# Minibinder design against an XkdN-like protein from Bacillales

Target: MSKRLTVTDLLKEKEKYVMKDNVTEELYIERLDATITIQKPSRSLVLEAHGIEEEGGSDIFLIYNSVTEPNLKDAELQKAFDCKEPTDIVEKVFSPGEIVTIAQYGLSLAGYSDSVKRVKDLKN

Starting binder: MEEYEEQLEELLKKYFGEIDELEERIRALRRNMENFPEEDRRALEDLARRSSEAIERYKRGELTESDYIGLLSMISFLGLIRRRLRRQ

Co-folded model of the target and the binder:
Amino acid sequence: MSKRLTVTDLLKEKEKYVMKDNVTEELYIERLDATITIQKPSRSLVLEAHGIEEEGGSDIFLIYNSVTEPNLKDAELQKAFDCKEPTDIVEKVFSPGEIVTIAQYGLSLAGYSDSVKRVKDLKN
Amino acid sequence: MEEYEEQLEELLKKYFGEIDELEERIRALRRNMENFPEEDRRALEDLARRSSEAIERYKRGELTESDYIGLLSMISFLGLIRRRLRRQ
């Protein structure tokens, strides 16, 4: 079942245990009947997003910098949606509920999920 | 714990004054849920439930990191709705 992780394990298979930074997920958006791809936000990106004081700005910023497909930074897209600021695209493509939900999944990818448990809380 | 409570209190002071005002806005949103598009209603239902639970834990001095992140999401949602109304 479970094993105790040791220094020897880490040294022996360093490649296996080093955290991967390039994690992505596909999210289905029901209203659009299409998928988008979100990249795991870096810790620094999450911290930068939390520094934005305008209501909703944190989630907008996180999505703008974490969604990789569609490319929200595409100049033709920005122009077609009449974006005054680059991040305007987020509110023009996604509804408020979608924005909050996508941002929640991004934070989950960054490690705010229940992926760590106490040994005594395991069922078997 | 003290970090999250202090950060929450700063946001509350800036936008709502007190936690009771946030609760009232959540309650008002829930009373008007049928006026929201379907894509927003699902997110609102889940977020409102979690936020109410988080507020109860906050009042008991038991706010968790997960609760704080959830409350940030609720505040974000309210802000996004306000921004959309201003743009009409």

All structures and outcomes here are computed, and none has been tested by experiment.

## Contacts around target Arg31 and Glu91

Step 1 applies E39D/L80M to the starting binder, the initial lead. Glu39 forms a salt bridge with target Arg31, while Leu80 nestles among target Gly56, Ile60, Glu91, Pro96 and Ile99. The modelled interface deteriorates, and no reliable binding geometry emerges. Aspartate may fall short of Arg31, or flexible methionine may fit the largely nonpolar site less well.

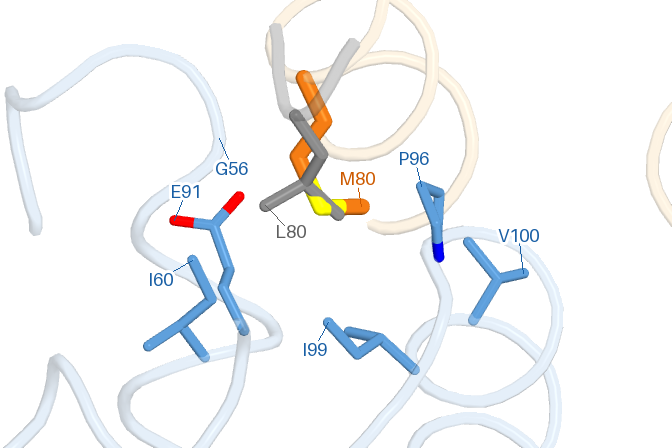
L80M beside target Gly56, Ile60, Glu91, Pro96, Ile99 and Val100, with the old side chain gray, the new one orange and target residues blue. Dashes in these pictures mark polar contacts in a single prediction; the discussion ignores those that don't recur across predictions.

Step 2 introduces Y15K/R83G. Tyr15 hydrogen-bonds to the backbone of target Glu53 and rests on Glu55, and Arg83 pairs with target Glu91. The change is computed to be unfavorable, leaving the binder's placement uncertain. Glycine cannot form a salt bridge and tends to loosen helices, although either mutation could contribute.

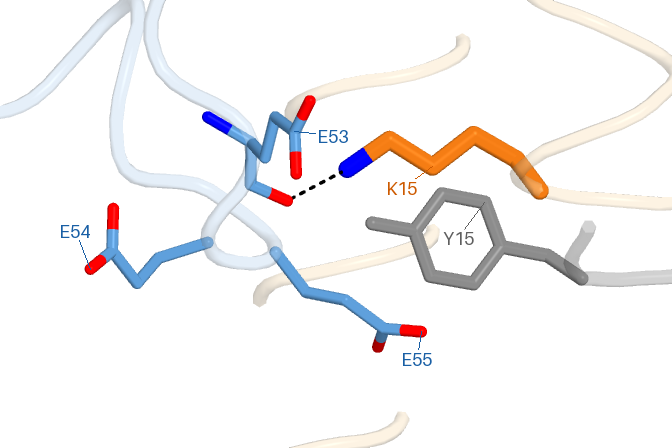
Y15K near target Glu53, Glu54 and Glu55.

In step 3, L47R/R87N replaces a leucine that grazes target Val100 and Gln104 and an arginine paired with target Asp88 and Glu91. The modelled interface deteriorates, with no dependable arrangement of the chains. Placing a charge beside valine and removing one from an acidic patch are both plausible costs.

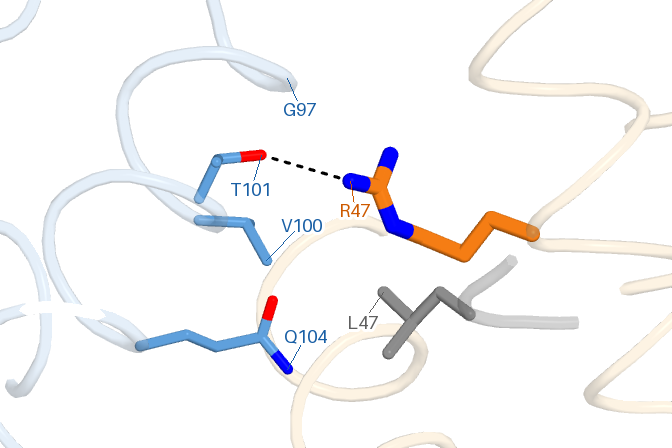
L47R near target Gly97, Val100, Thr101 and Gln104.

## Binder loops and peripheral contacts

Step 4 is E18S/I69F. Glu18, in a loop, makes no persistent target contact, and Ile69 in helix 4 lies against target Tyr112. The pair is computed to be favorable and becomes the current lead. Phe69 still meets Tyr112, while Ser18 stays free. Ring-to-ring packing may help, as might one less negative charge near an acidic target surface.

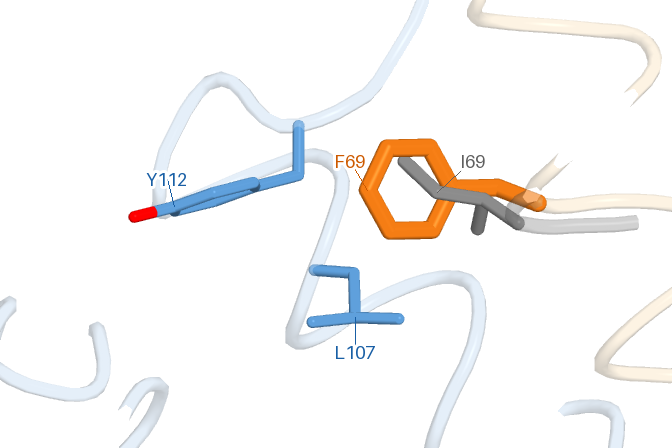
I69F with target Leu107 and Tyr112.

R42D/R82I, in step 5, alters the arginines that form salt bridges with target Glu30 and Glu55, respectively. The modelled interface deteriorates sharply, and the complex cannot be predicted with confidence. Neither replacement can pair with glutamate, and Asp42 could repel Glu30.

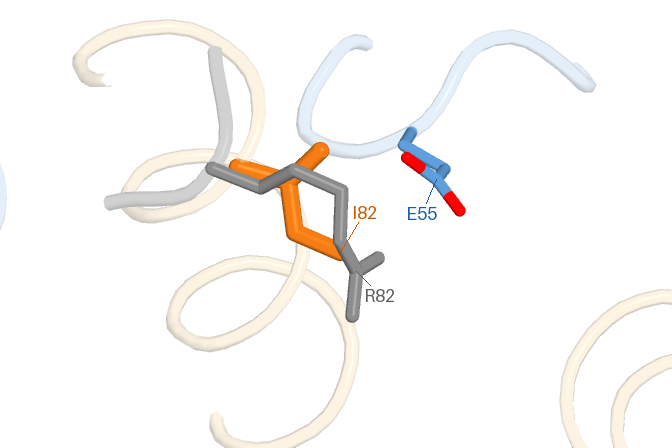
R82I near target Glu55.

Step 6 makes the single mutation P37E, at a loop position with no lasting target contact. The modelled interface improves, so Glu37 is carried forward. It makes no steady contact either, but binder Glu39 regains a salt bridge to target Arg31, while binder Arg84 loses its hydrogen bond to the Glu91 backbone. Removing proline's constraint may let the adjoining helix 3 settle differently.

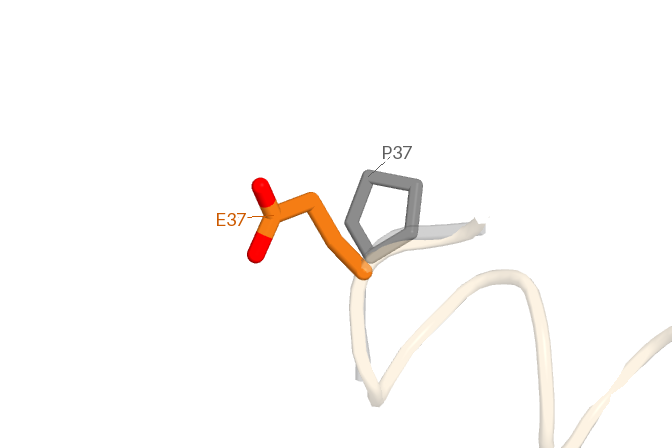
P37E, with no target residue close enough to be drawn.

Step 7 combines R82N/R84F. Arg82 pairs with target Glu55, and Arg84 leans on target Pro96. This is computed to be strongly unfavorable, and no trustworthy complex results. As in step 5, losing Arg82 accompanies a large decline, though the rigid ring at position 84 may share the blame.

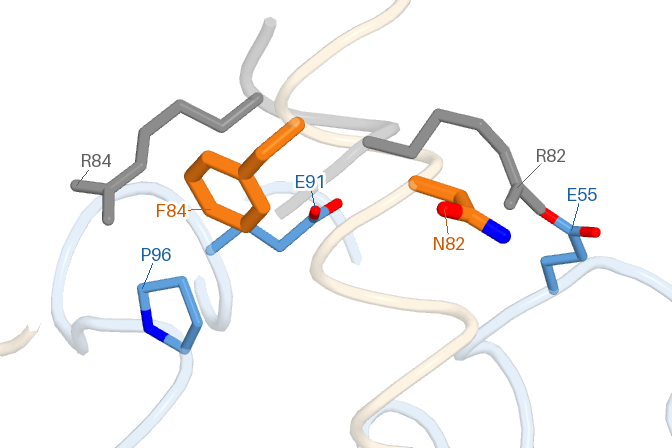
R82N/R84F near target Glu55, Glu91 and Pro96.

Step 8 tests Y15K/E38P. Tyr15 contacts target Glu53 and Glu55 as before, whereas Glu38, at the start of helix 3, has no regular partner. The modelled interface improves, and both mutations join the lead. Lys15 only brushes Glu53 and Pro38 remains free. Binder Arg83 gains a hydrogen bond to the Glu55 backbone, and binder Glu39 no longer crowds the like-charged target Glu98. Lysine suits an acidic loop, and proline a helix's first turn. The contrast with step 2 points to R83G as the liability there, although the backgrounds differ.

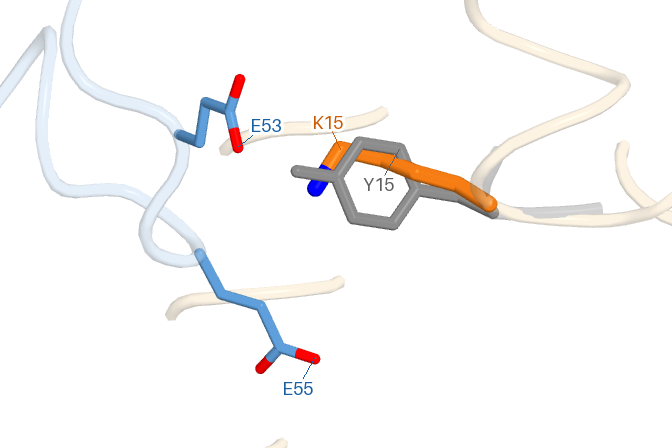
Y15K beside target Glu53 and Glu55.

## The binding face of helix 4

Step 9 applies S76W/L80K. Ser76 hydrogen-bonds to target Asp59, and Leu80 sits among target Gly56, Ile60, Pro96 and Ile99. The modelled interface deteriorates severely, leaving no credible docking. Tryptophan is probably too bulky for serine's place, and lysine would bring charge into a nonpolar site.

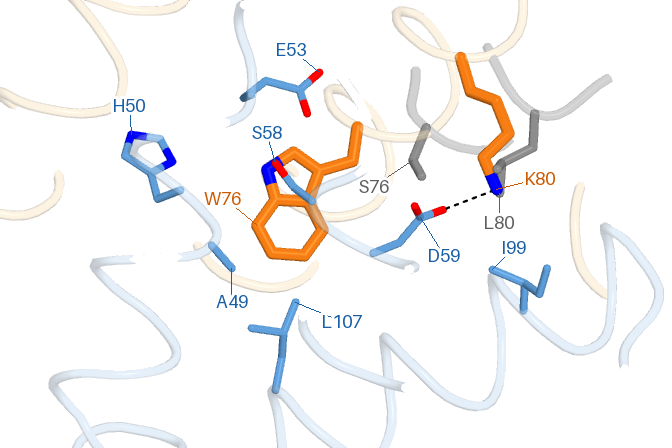
S76W/L80K with target Ala49, His50, Glu53, Ser58, Asp59, Ile99 and Leu107.

Step 10 brings K14R/L47I/S76A/R82E. Lys14 and Arg82 pair with target Glu53 and Glu55, Leu47 rests on target Val100, and Ser76 bonds to Asp59. The set is computed to be highly unfavorable. Arg14 has no steady partner, Ile47 scarcely reaches Val100, Ala76 lacks the hydroxyl for Asp59, and Glu82 faces the like charge of Glu55. With several interactions weakened together, no single cause can be assigned.

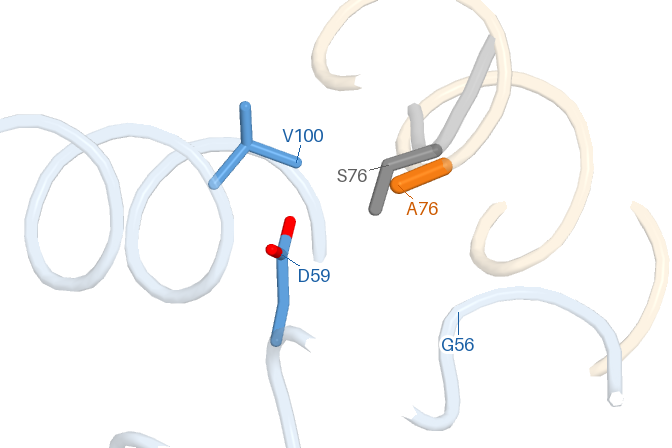
S76A near target Gly56, Asp59 and Val100.

In step 11, E2S/L29M/G70Q/L78M changes binder positions that all lack sustained target contact. The modelled interface improves, making this the current lead. Of the new residues, only Gln70 engages the target, through a hydrogen bond to Gln104. Binder Lys15 now pairs with Glu55 and Phe69 reaches target His50, while the Glu39–Arg31 salt bridge and Arg83's bond to the Glu55 backbone disappear. Glutamine offers an amide partner and favors helices more than glycine does, but its contribution is not isolated.

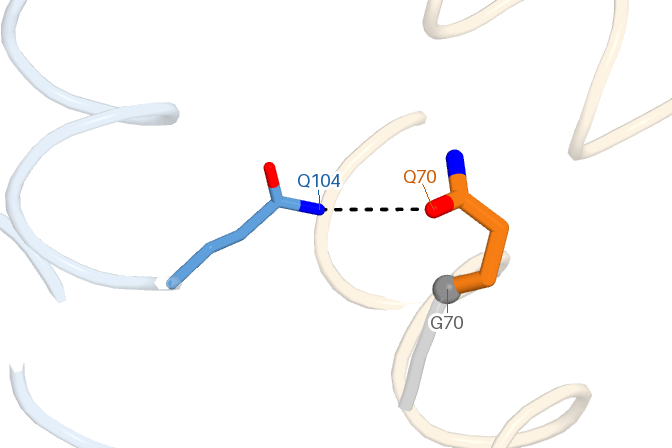
G70Q with target Gln104.

## Helix 3 and neighboring helix 4 contacts

Step 12 introduces E39G/D40H. Glu39 lies against target Arg31 and Ser95. Asp40 hydrogen-bonds to Ser95 and the Gly97 backbone, and touches Pro96. The computed effect is markedly unfavorable, with no well-defined binding mode. A small carboxylate suits the exposed backbone amides at the start of this target helix, a role histidine probably fills poorly. Gly39 may also destabilize helix 3.

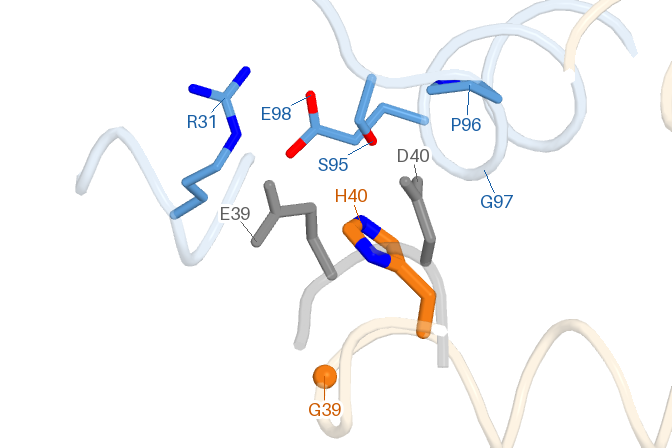
E39G/D40H near target Arg31, Ser95, Pro96, Gly97 and Glu98.

For step 13, A43Y/F69A alters the alanine lying on target Gly97 and the ring contacting target His50 and Tyr112. The modelled interface deteriorates. Tyr43 touches Gly97 and Glu98, but Ala69 loses contact, binder Asp40 loses its hydrogen bonds, and the Lys15 salt bridge breaks. Tyrosine may wedge the helices apart, while alanine appears too short to reach Tyr112.

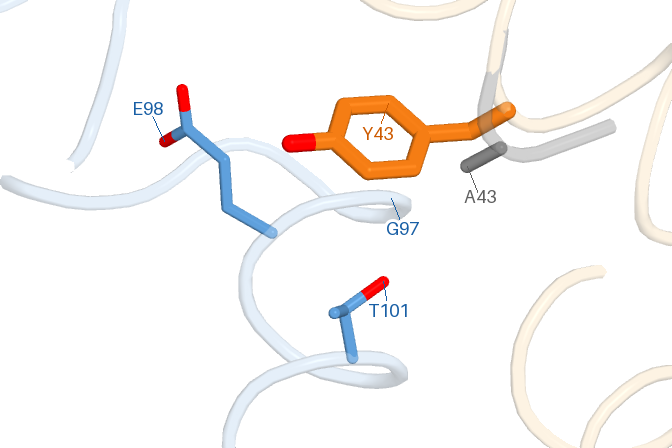
A43Y near target Gly97, Glu98 and Thr101.

Step 14 is Y4L/S76T. Tyr4 has no consistent target contact, and Ser76 bonds to target Asp59. The pair is computed to be very unfavorable. Thr76 presses on Asp59 and Val100 without the hydrogen bond, and Lys15 parts from Glu55. Even an added methyl group may misalign the hydroxyl, although Leu4 could instead disturb the binder's fold.

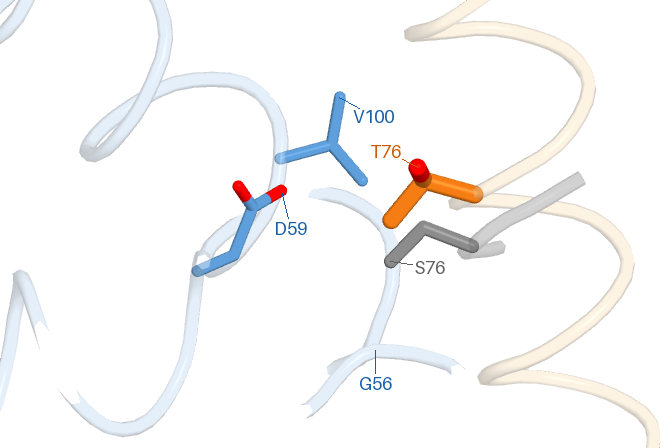
S76T beside target Gly56, Asp59 and Val100.

Step 15 tests R42L alone, at the arginine paired with target Glu30. The modelled interface is essentially unchanged, and the lead keeps Arg42. Leu42 only skims Glu30, and binder Arg83 loses a salt bridge to target Glu54. The Glu30 pairing thus seems dispensable, which suggests that step 5 suffered from R82I, the negative charge of Asp42, or both.

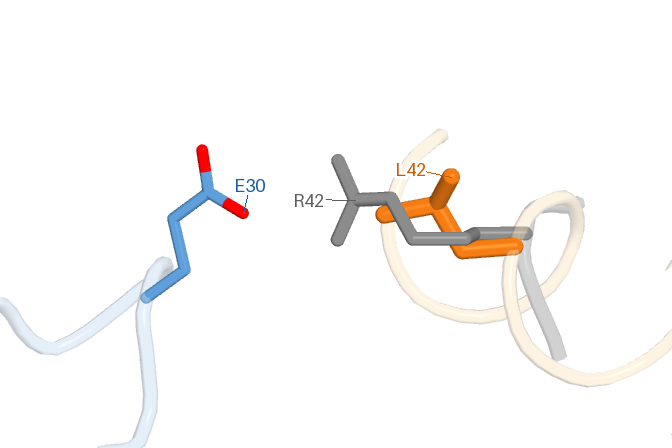
R42L near target Glu30.

In step 16, E39S/F69L replaces the glutamate touching target Arg31 and Ser95 and the phenylalanine on His50 and Tyr112. The computed effect is neutral, so the lead stands. Ser39 hydrogen-bonds to Ser95, Leu69 retains Tyr112 but not His50, and the Lys15 salt bridge is lost. Both positions appear fairly tolerant, though opposing effects could cancel.

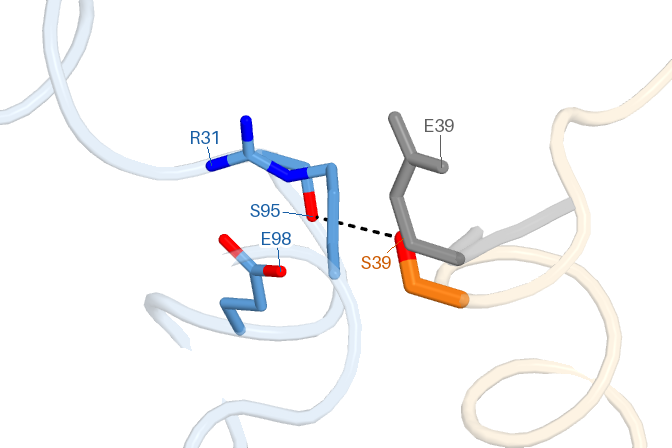
E39S with target Arg31, Ser95 and Glu98.

Step 17 applies S76A/R83K/R84Q/R87V. Ser76 bonds to target Asp59, Arg83 pairs with Glu54 and Glu91, Arg84 rests on Pro96, and Arg87 pairs with Glu91. The modelled interface deteriorates greatly, and the binder has no reliable position. Losing the hydroxyl along with much of the positive charge facing this acidic region is the likely cause.

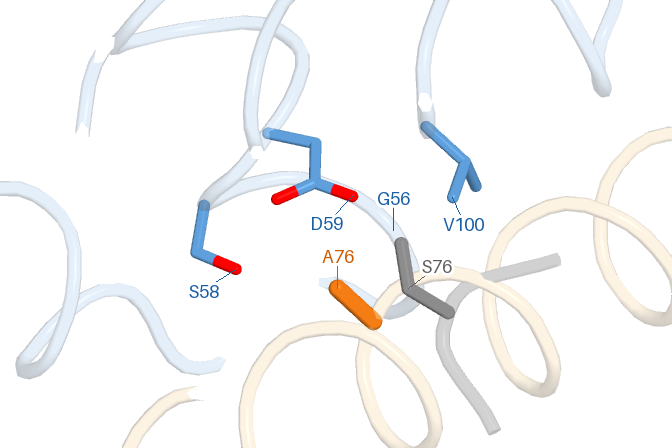
S76A near target Gly56, Ser58, Asp59 and Val100.

## The overall interface

The best design is the lead from step 11, carrying E2S/Y15K/E18S/L29M/P37E/E38P/I69F/G70Q/L78M. Its interface is confidently predicted and computed to be far more favorable than the starting one.

Final binder: MSEYEEQLEELLKKKFGSIDELEERIRAMRRNMENFEPEDRRALEDLARRSSEAIERYKRGELTESDYFQLLSMISFMGLIRRRLRRQ

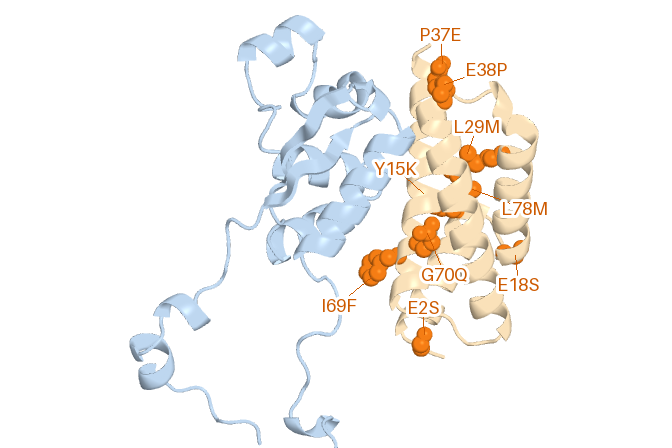
The final complex, with the target pale blue, the binder pale orange and side chains that differ from the start as orange spheres.

The predictions favor a nonpolar center, with binder Phe77, Leu80 and Ile81 around target Pro96 and Leu80 reaching Ile60 and Ile99. Beside it, they favor Ser76 bonded to target Asp59, and Arg82, Arg83 and Arg87 facing target Glu54, Glu55 and Glu91. Every variant replacing Ser76 or Arg82 fares much worse, though always alongside other mutations. On helix 3, the preference is for Asp40 at target Ser95 and Gly97, with a small residue at position 43.

At the edges, the models favor a sizeable hydrophobic residue at binder position 69 against target Tyr112, and accommodate Gln70 and Ser73 bonded to Gln104 and Lys15 beside Glu55. Positions 39 and 42 allow some variation, and positions away from the target, such as 37, can still help. The predictions argue against bulk at 43 or 76, charge at 47 or 80, and acidic residues facing the target's Glu53–Glu55 loop.